# Reshaping a nanobody against a Listeriaceae S33 domain protein

A tyrosine on a helix, with phenylalanines nearby, is the most distinctive residue of this site on the serine aminopeptidase S33 domain-containing protein from Listeriaceae. The binder is a 118-residue nanobody. All structures and binding effects here are model predictions, and experiments might show something different.

Target, possibly one domain of the protein: MERVTFKNEAGLSLVGHFYAAPSKSIVIMTHGFLSNKSSSGRFDSFALKLQQNGYNVLTYDCGGYGESDDTAIHFDKQVTDLQAAKQFSQSLGMERFAYWGHSLGGRLSLACYQDDIDTMVLTGPVTGAIFYQHVDYFSQEQITQCECNGSMIFYVDDPWRSEIVLDKQMLTDFDTMDQQATLAGVHCPVLIIHGTKGALEQELAQITKQGLNLFPEGSKLIELDGADHGFMEQLDEIETLGLHWLHQQFALQ

Starting nanobody: QVQLVESGGGLVQAGGSLRLSCAASGSNFRRYEIGWYRQAPGKQRDFLAVISNRGSAQYADSVKGRFTISRDNAKNTAYLQMNSLKVEDTAVYYCAAESGLPDSKYYWGQGTQVTVSS

The two are predicted to dock like this:
Amino acid sequence: MERVTFKNEAGLSLVGHFYAAPSKSIVIMTHGFLSNKSSSGRFDSFALKLQQNGYNVLTYDCGGYGESDDTAIHFDKQVTDLQAAKQFSQSLGMERFAYWGHSLGGRLSLACYQDDIDTMVLTGPVTGAIFYQHVDYFSQEQITQCECNGSMIFYVDDPWRSEIVLDKQMLTDFDTMDQQATLAGVHCPVLIIHGTKGALEQELAQITKQGLNLFPEGSKLIELDGADHGFMEQLDEIETLGLHWLHQQFALQ
Amino acid sequence: QVQLVESGGGLVQAGGSLRLSCAASGSNFRRYEIGWYRQAPGKQRDFLAVISNRGSAQYADSVKGRFTISRDNAKNTAYLQMNSLKVEDTAVYYCAAESGLPDSKYYWGQGTQVTVSS
Repeated sequence: MERVTFKNEAGLSLVGHFYAAPSKSIVIMTHGFLSNKSSSGRFDSFALKLQQNGYNVLTYDCGGYGESDDTAIHFDKQVTDLQAAKQFSQSLGMERFAYWGHSLGGRLSLACYQDDIDTMVLTGPVTGAIFYQHVDYFSQEQITQCECNGSMIFYVDDPWRSEIVLDKQMLTDFDTMDQQATLAGVHCPVLIIHGTKGALEQELAQITKQGLNLFPEGSKLIELDGADHGFMEQLDEIETLGLHWLHQQFALQ
Repeated sequence: QVQLVESGGGLVQAGGSLRLSCAASGSNFRRYEIGWYRQAPGKQRDFLAVISNRGSAQYADSVKGRFTISRDNAKNTAYLQMNSLKVEDTAVYYCAAESGLPDSKYYWGQGTQVTVSS
């Protein structure tokens, strides 16, 4: 694993971890909301396993997260970050591309589909609009700051930063996703893995089921009994399922 | 960013009841989903119950009808009411918090011992 840096479209320095393998095939891993390139250790485990099986892996911090330069986050900025990660992978000599996304990173993967993305593996993905009542998730002080200043501070226990700044646009990004338009643009097979435990994951799974017929031919939904949105008790199972899928849809030559 | 402390464990006779508490500090409690788990010596950790930030509850089949999870957001506390206790309920009981937002972190309490005697 090598620490790397690259620029996004806005000129921000993004930090990633590159897991080199002898092939020219790469899996680009995109973290979720209020997270980082480790994805609470999930991506550290997955990236090592995929590297040992001949796939290059890039994990990266979006702008405003982890070790990357500061910015107020919202969805459209993170789209440009994944685009920059793919361009950086091309500059490393990569020729074939797959996406791996967790949670909001799954939505980013779907939104950033291009004709040269051969497949995706998505865990607990956001695949359609999800409504949050903001008073259930943010303090009145945070909501007031957002109304007055256009952004709010969310405190995290990340080793590289203690704060993530949310643009007020981020608050509406979740409930304005157009599922049909997003999925109509995707033309590669997608493996979707959902858990069955906890209100968040159950809602995300239900949203995926409502739109399942919109996914491209060859796509598959797997539900892991007893898994929640973190999947922390099922990492080995996800690695096995993901590798099997990549060997079928993203075979090394 | 949240710290959890369990309390209310102890020794109880079979058929009795016990109420566990999970007190949270450090950040906005009401955004977290709170779960209860247990682990007996030499066994895997078992899921028992989870309560969403809005109060919706889900239970493992092994405890449904005997255990009730609840929360009091004003007191930053979640509860597990355990009725009709059996010797096989003897374990260390843990609470856990998940953000309820698309984030991946679990925060665990230190655990509290429950011992059910015949």

Numbering is sequential along each chain and follows no antibody scheme. Each variant is built on the current lead and compared with it.

## 1. Y107W

Binder Tyr107, in CDR3, only grazes target Asp157. With tryptophan, predicted affinity is far lower, and the variant has no reliable placement on the target. So faint a contact does not explain the loss. The starting design remains the current lead.

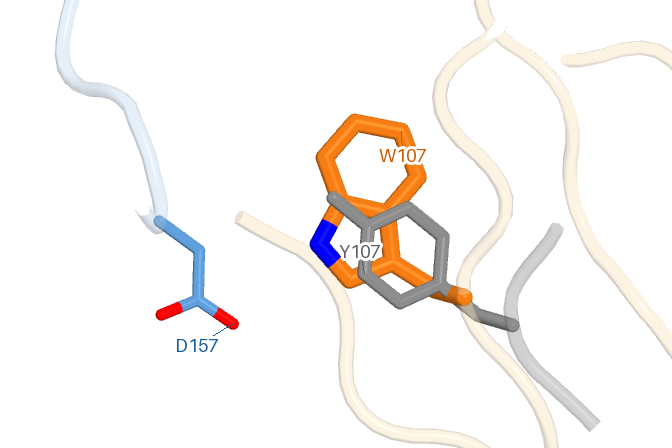
Y107W near target Asp157, with the old side chain gray, the new one orange and target residues blue. These views use one predicted model apiece and draw its polar contacts as dashes; the text counts only contacts that most of the models share.

## 2. G100T, S104G and Y106L

All three swaps are in CDR3. Gly100 brushes target Tyr132, Tyr137 and Leu200, Ser104 hydrogen-bonds to target Arg42, and Tyr106 rests against target Asp228 and hydrogen-bonds to it.

The variant is predicted to bind better and becomes the current lead. Thr100 lies against target Tyr137, while Gly104 and Leu106 make only faint contacts. Binder Glu98 now leans on target Asp228, and the backbone of binder Asp103 bonds to target Arg42. These gains may outweigh the lost hydrogen bonds, though this variant cannot separate the swaps.

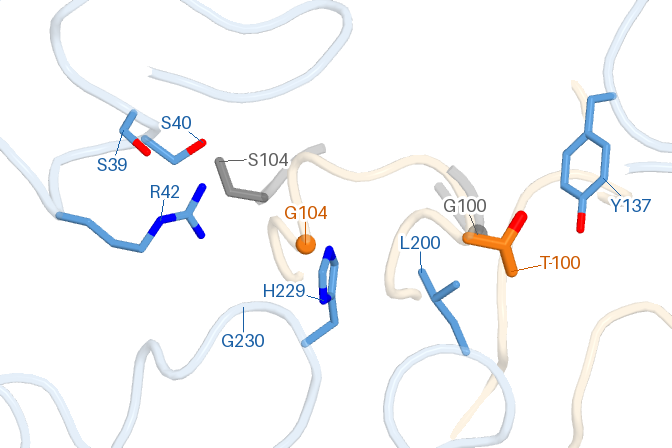
S104G and G100T, with target Arg42, Tyr137, Leu200 and His229.

## 3. R31H and R54Y

Arg31 in CDR1 lies against target Tyr137 and Phe154. Arg54 in CDR2 forms a salt bridge with target Asp136 and a hydrogen bond with Gln133.

Predicted affinity falls sharply, and the binding mode becomes uncertain. Histidine lacks arginine's reach and tyrosine cannot form the salt bridge, so either could be responsible. Neither is kept.

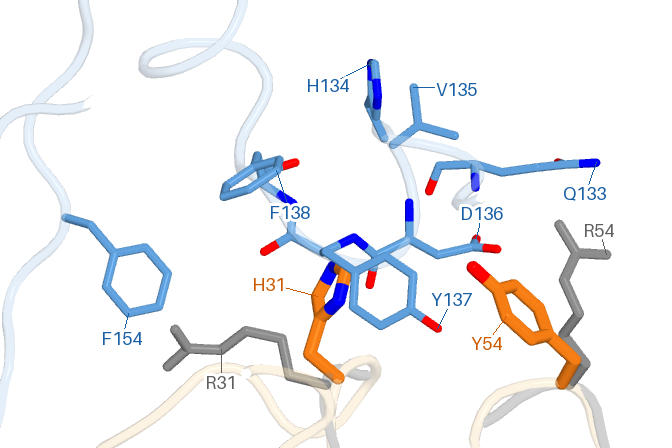
R31H and R54Y laid onto the earlier design's pose, with target Gln133, Asp136, Tyr137 and Phe154.

## 4. L101D

Leu101 in CDR3 nestles among target Phe33, Tyr137 and Phe154. Aspartate is predicted to impair binding severely, leaving no dependable model of the complex. A carboxylate probably gives up its water among these rings with little in return. Leucine stays.

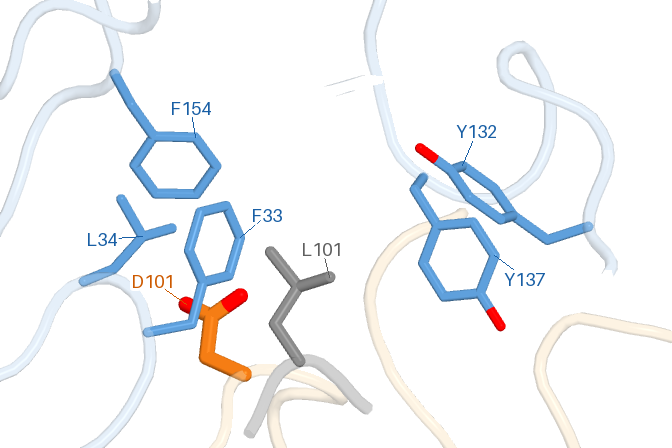
L101D among target Phe33, Leu34, Tyr137 and Phe154.

## 5. N28T

Asn28 in CDR1 has slight contact with target Tyr137 and Phe138. Predicted affinity is about the same with threonine, which skims target Tyr137 and Ser139. One small polar residue seems to do as little here as the other, and the current lead stands.

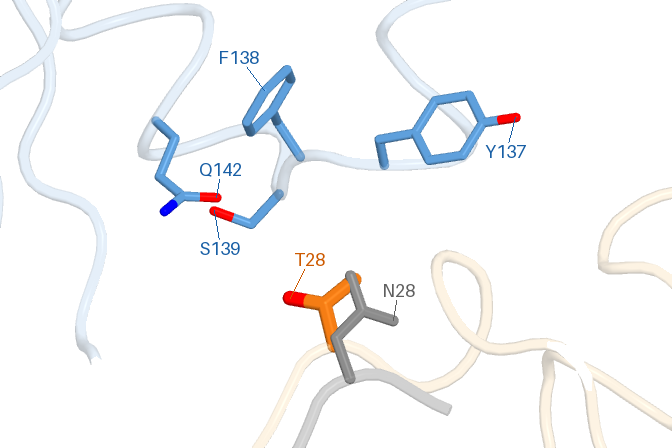
N28T beside target Tyr137, Phe138 and Ser139.

## 6. S52R and G104N

Ser52 in CDR2 just reaches target Ala199, and Gly104 in CDR3 sits lightly against target Arg42, His229, Gly230 and Met232. The pair is predicted to bind far worse, with no trustworthy pose, and is dropped. Both swaps add bulk, so crowding at either position is plausible.

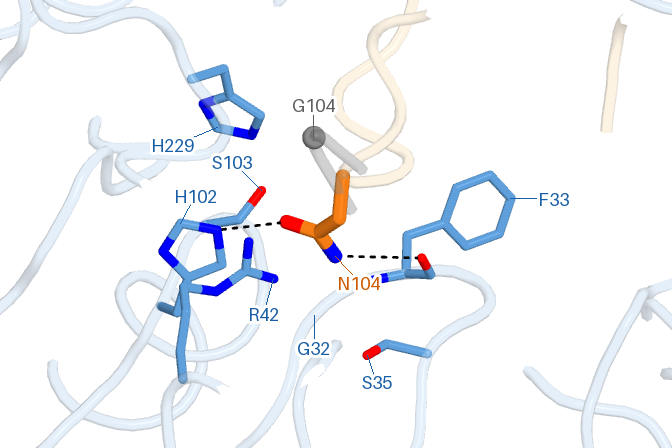
G104N, with target Phe33, Ser35, Arg42 and His229.

## 7. T100G

Thr100 rests on target Tyr137, and this swap restores the original glycine. Predicted affinity is lower.

Gly100 keeps only a glancing contact with target Leu200. Binder Arg54 loses its bond to target Gln133, and binder Glu98 loses its contact with target Asp228 and its bond to the Gly230 backbone. This isolates a contribution from threonine, which stays. Its branched side chain probably both covers the ring and steadies CDR3.

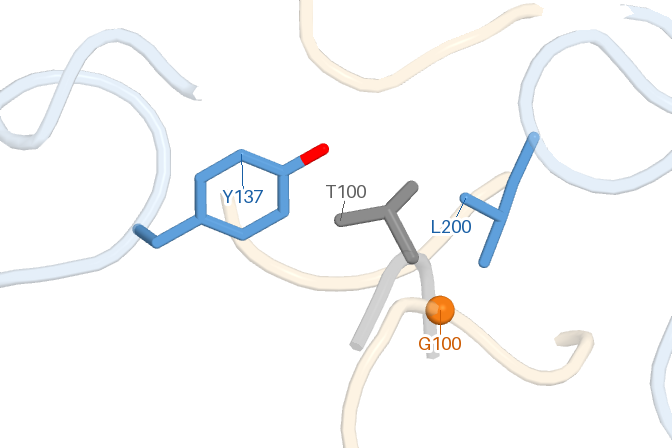
T100G between target Tyr137 and Leu200.

## 8. R31I, V50A and Q58E

Binder Arg31 lies along target Tyr137 and Phe154. In CDR2, Val50 grazes target Lys197 and Gly198, while Gln58 leans on Lys197 and hydrogen-bonds to the target backbone at Thr196 and Gly198.

Predicted affinity is much lower, the complex cannot be modelled reliably, and the swaps are discarded. Isoleucine may be too short, and glutamate cannot donate hydrogen bonds as glutamine does, but the cause is unresolved.

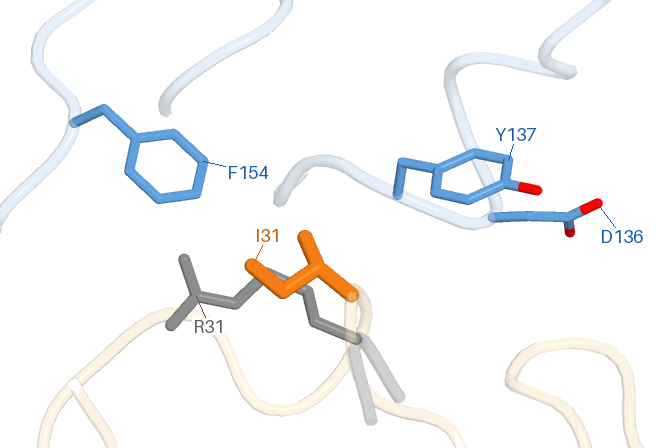
R31I near target Asp136, Tyr137 and Phe154.

## 9. R54L, E98H and K105Y

Binder Arg54 pairs with target Asp136 and Gln133. In CDR3, Glu98 sits against target Asp228, despite their like charges, and against His229, bonding to the backbone of His229 and Gly230. Binder Lys105 contacts target Ser40.

Together the swaps are predicted to impair binding greatly, and no clear pose emerges. Any relief of charge repulsion may be outweighed by lost polar contacts. The current lead is unchanged.

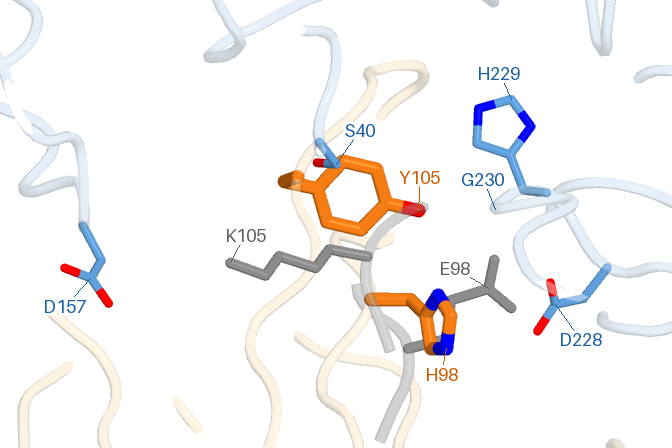
E98H and K105Y, with target Ser40, Asp157, Asp228 and His229.

## 10. S52G, L101G and D103E

Binder Ser52 brushes target Ala199, and binder Leu101 sits among target Phe33, Tyr137 and Phe154. Asp103 in CDR3 hydrogen-bonds to target Ser35 and holds Arg42 through a salt bridge and its own backbone.

Predicted affinity falls steeply, with the nanobody's placement in doubt. Glycine would leave the aromatic cluster unfilled, and the longer glutamate might overshoot its partners. None of the three is carried forward.

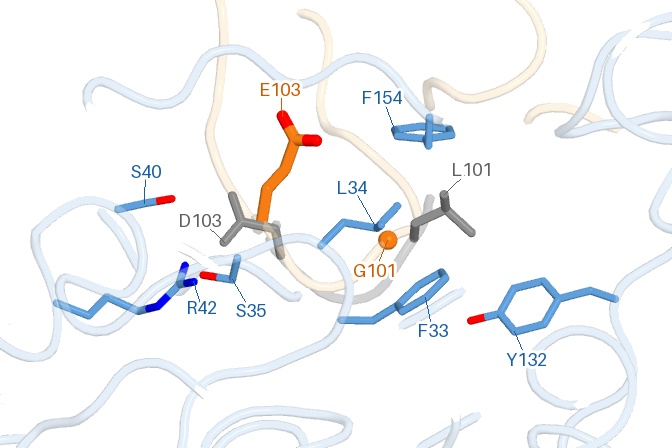
D103E and L101G laid onto the earlier design's pose, with target Phe33, Ser35, Arg42 and Phe154.

## 11. P102G

Pro102 in CDR3 presses against target Phe33, and its backbone hydrogen-bonds to target Ser103 and His229. With glycine, predicted affinity rises sharply, and the variant becomes the current lead.

Gly102 itself hardly meets those residues. However, binder Thr100 gains a hydrogen bond to target Tyr137, and binder Lys105 a salt bridge to target Asp157, while binder Glu98 loses its bond to target Gly230. Removing proline's rigid ring probably lets the loop settle more comfortably.

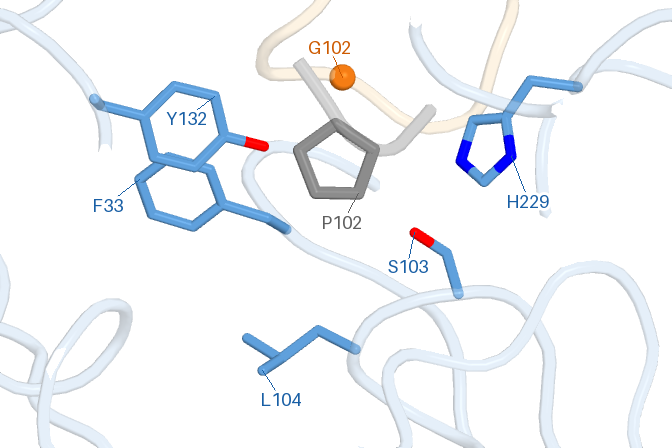
P102G near target Phe33, Ser103 and His229.

## 12. L101V, G104A and K105N

In CDR3, Leu101 now contacts target Phe33, Leu34, Tyr132, Tyr137, Phe138 and Phe154. Gly104 skims target His229 and Gly230, and Lys105 pairs with target Asp157.

The variant is predicted to bind much worse and is set aside. Val101 retains only target Tyr137 and Phe154, Ala104 makes faint contacts, and Asn105 trades the salt bridge for a hydrogen bond to target Ser40. Binder Asn53 and Thr100 also lose their bonds to target Tyr137. A poorly filled cluster and the missing charge pair are both plausible causes.

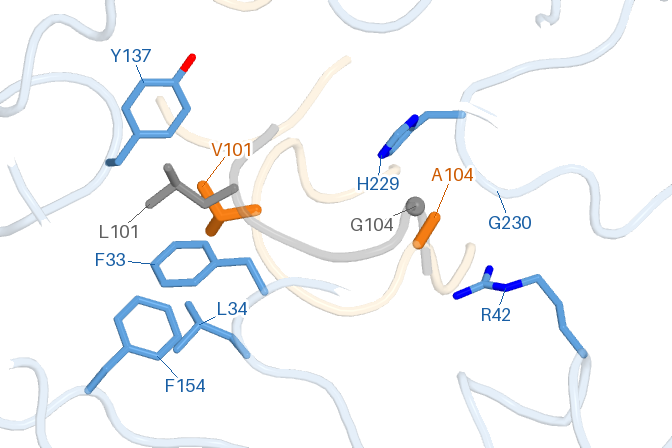
L101V and G104A, with target Phe33, Arg42, Tyr137, Phe154 and His229.

## 13. S56K

Ser56 in CDR2 has marginal contact with target Ala199. Lysine leaves predicted affinity essentially unchanged. It only brushes target Gln202 and probably stays mostly in solvent, so serine is retained.

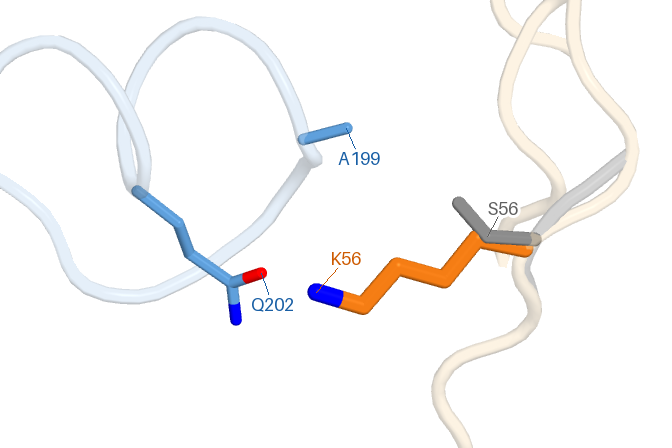
S56K near target Ala199 and Gln202.

## 14. N28D and L101Y

Binder Asn28 grazes target Asp136, Tyr137 and Phe138, while binder Leu101 fills the aromatic cluster. Predicted affinity is far lower, and neither swap is kept.

Asp28 makes no stable contact. Tyr101 still meets target Phe33, Leu34, Tyr137 and Phe154, but misses Tyr132 and Phe138, and binder Arg31 loses its backbone bond to target Asp136. The flat ring may fit less well than leucine, or Asp28 may be repelled by target Asp136.

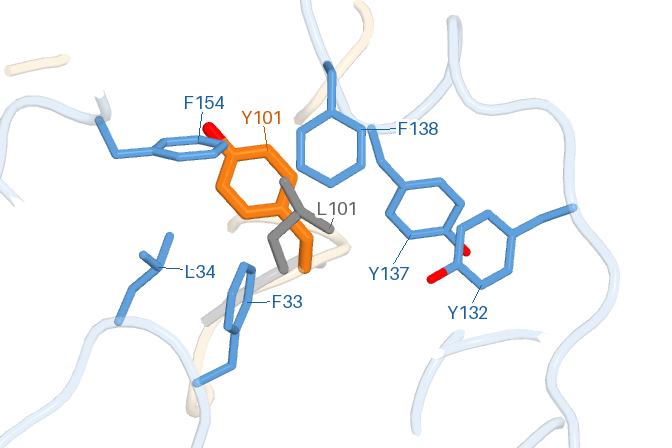
L101Y among target Phe33, Tyr132, Tyr137, Phe138 and Phe154.

## 15. N28I and S99D

Binder Asn28 again starts from light contact with target Asp136, Tyr137 and Phe138, and Ser99 in CDR3 has no lasting partner on the target. The pair is predicted to improve binding and is kept.

Ile28 settles against target Phe138 and Ser139, Asp99 stays off the target, and binder Asn53 loses its bond to target Tyr137. The new hydrophobic contact is a likely reason, although Asp99 could act through loop shape and neither swap is tested alone.

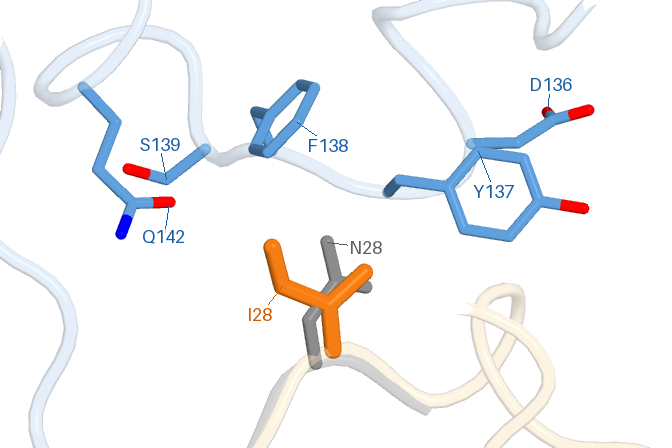
N28I beside target Tyr137, Phe138 and Ser139.

## What this target wants from a binder

Variant 15 is the best overall, carrying N28I, S99D, G100T, P102G, S104G and Y106L. It is predicted to bind far better than the start, with a confidently modelled interface.

Final nanobody: QVQLVESGGGLVQAGGSLRLSCAASGSIFRRYEIGWYRQAPGKQRDFLAVISNRGSAQYADSVKGRFTISRDNAKNTAYLQMNSLKVEDTAVYYCAAEDTLGDGKLYWGQGTQVTVSS

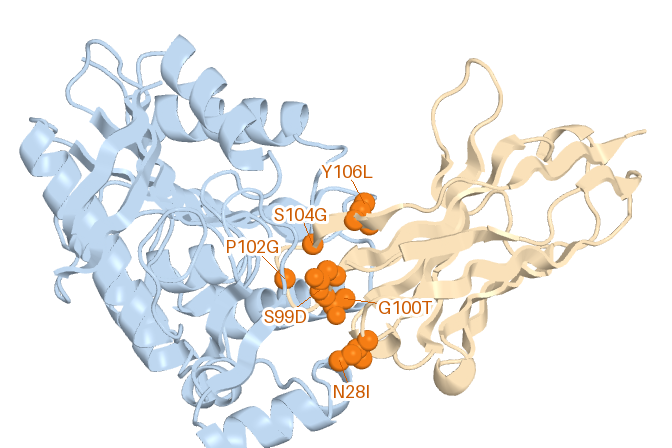
The final complex, with the target pale blue, the binder pale orange and side chains that differ from the start as orange spheres.

The predictions favor a branched, nonpolar leucine at binder position 101, among target Phe33, Leu34, Tyr137, Phe138 and Phe154. Around it they favor threonine over glycine at 100 and flexible glycine over proline at 102. Less certainly, they favor a hydrophobic side chain at 28 and glycine at 104. Binder Arg31 adds a long side chain across target Tyr137 and Phe154.

Complementary charges surround this core in the model: binder Asp103 with target Arg42, binder Lys105 with target Asp157, binder Arg30 with target Asp136, and framework Arg45 with target Glu233. Binder Glu33 and Gln58 hydrogen-bond to the target backbone between Thr196 and Leu200, while framework Tyr37 and Phe47 hold target Lys197. None of these residues is tested singly.

The clearest swaps to avoid are aspartate at binder position 101 and tryptophan at 107. Every variant that replaces binder Leu101, Arg31 or Arg54, or enlarges Gly104, is predicted to bind far worse, though accompanying swaps usually cloud the cause.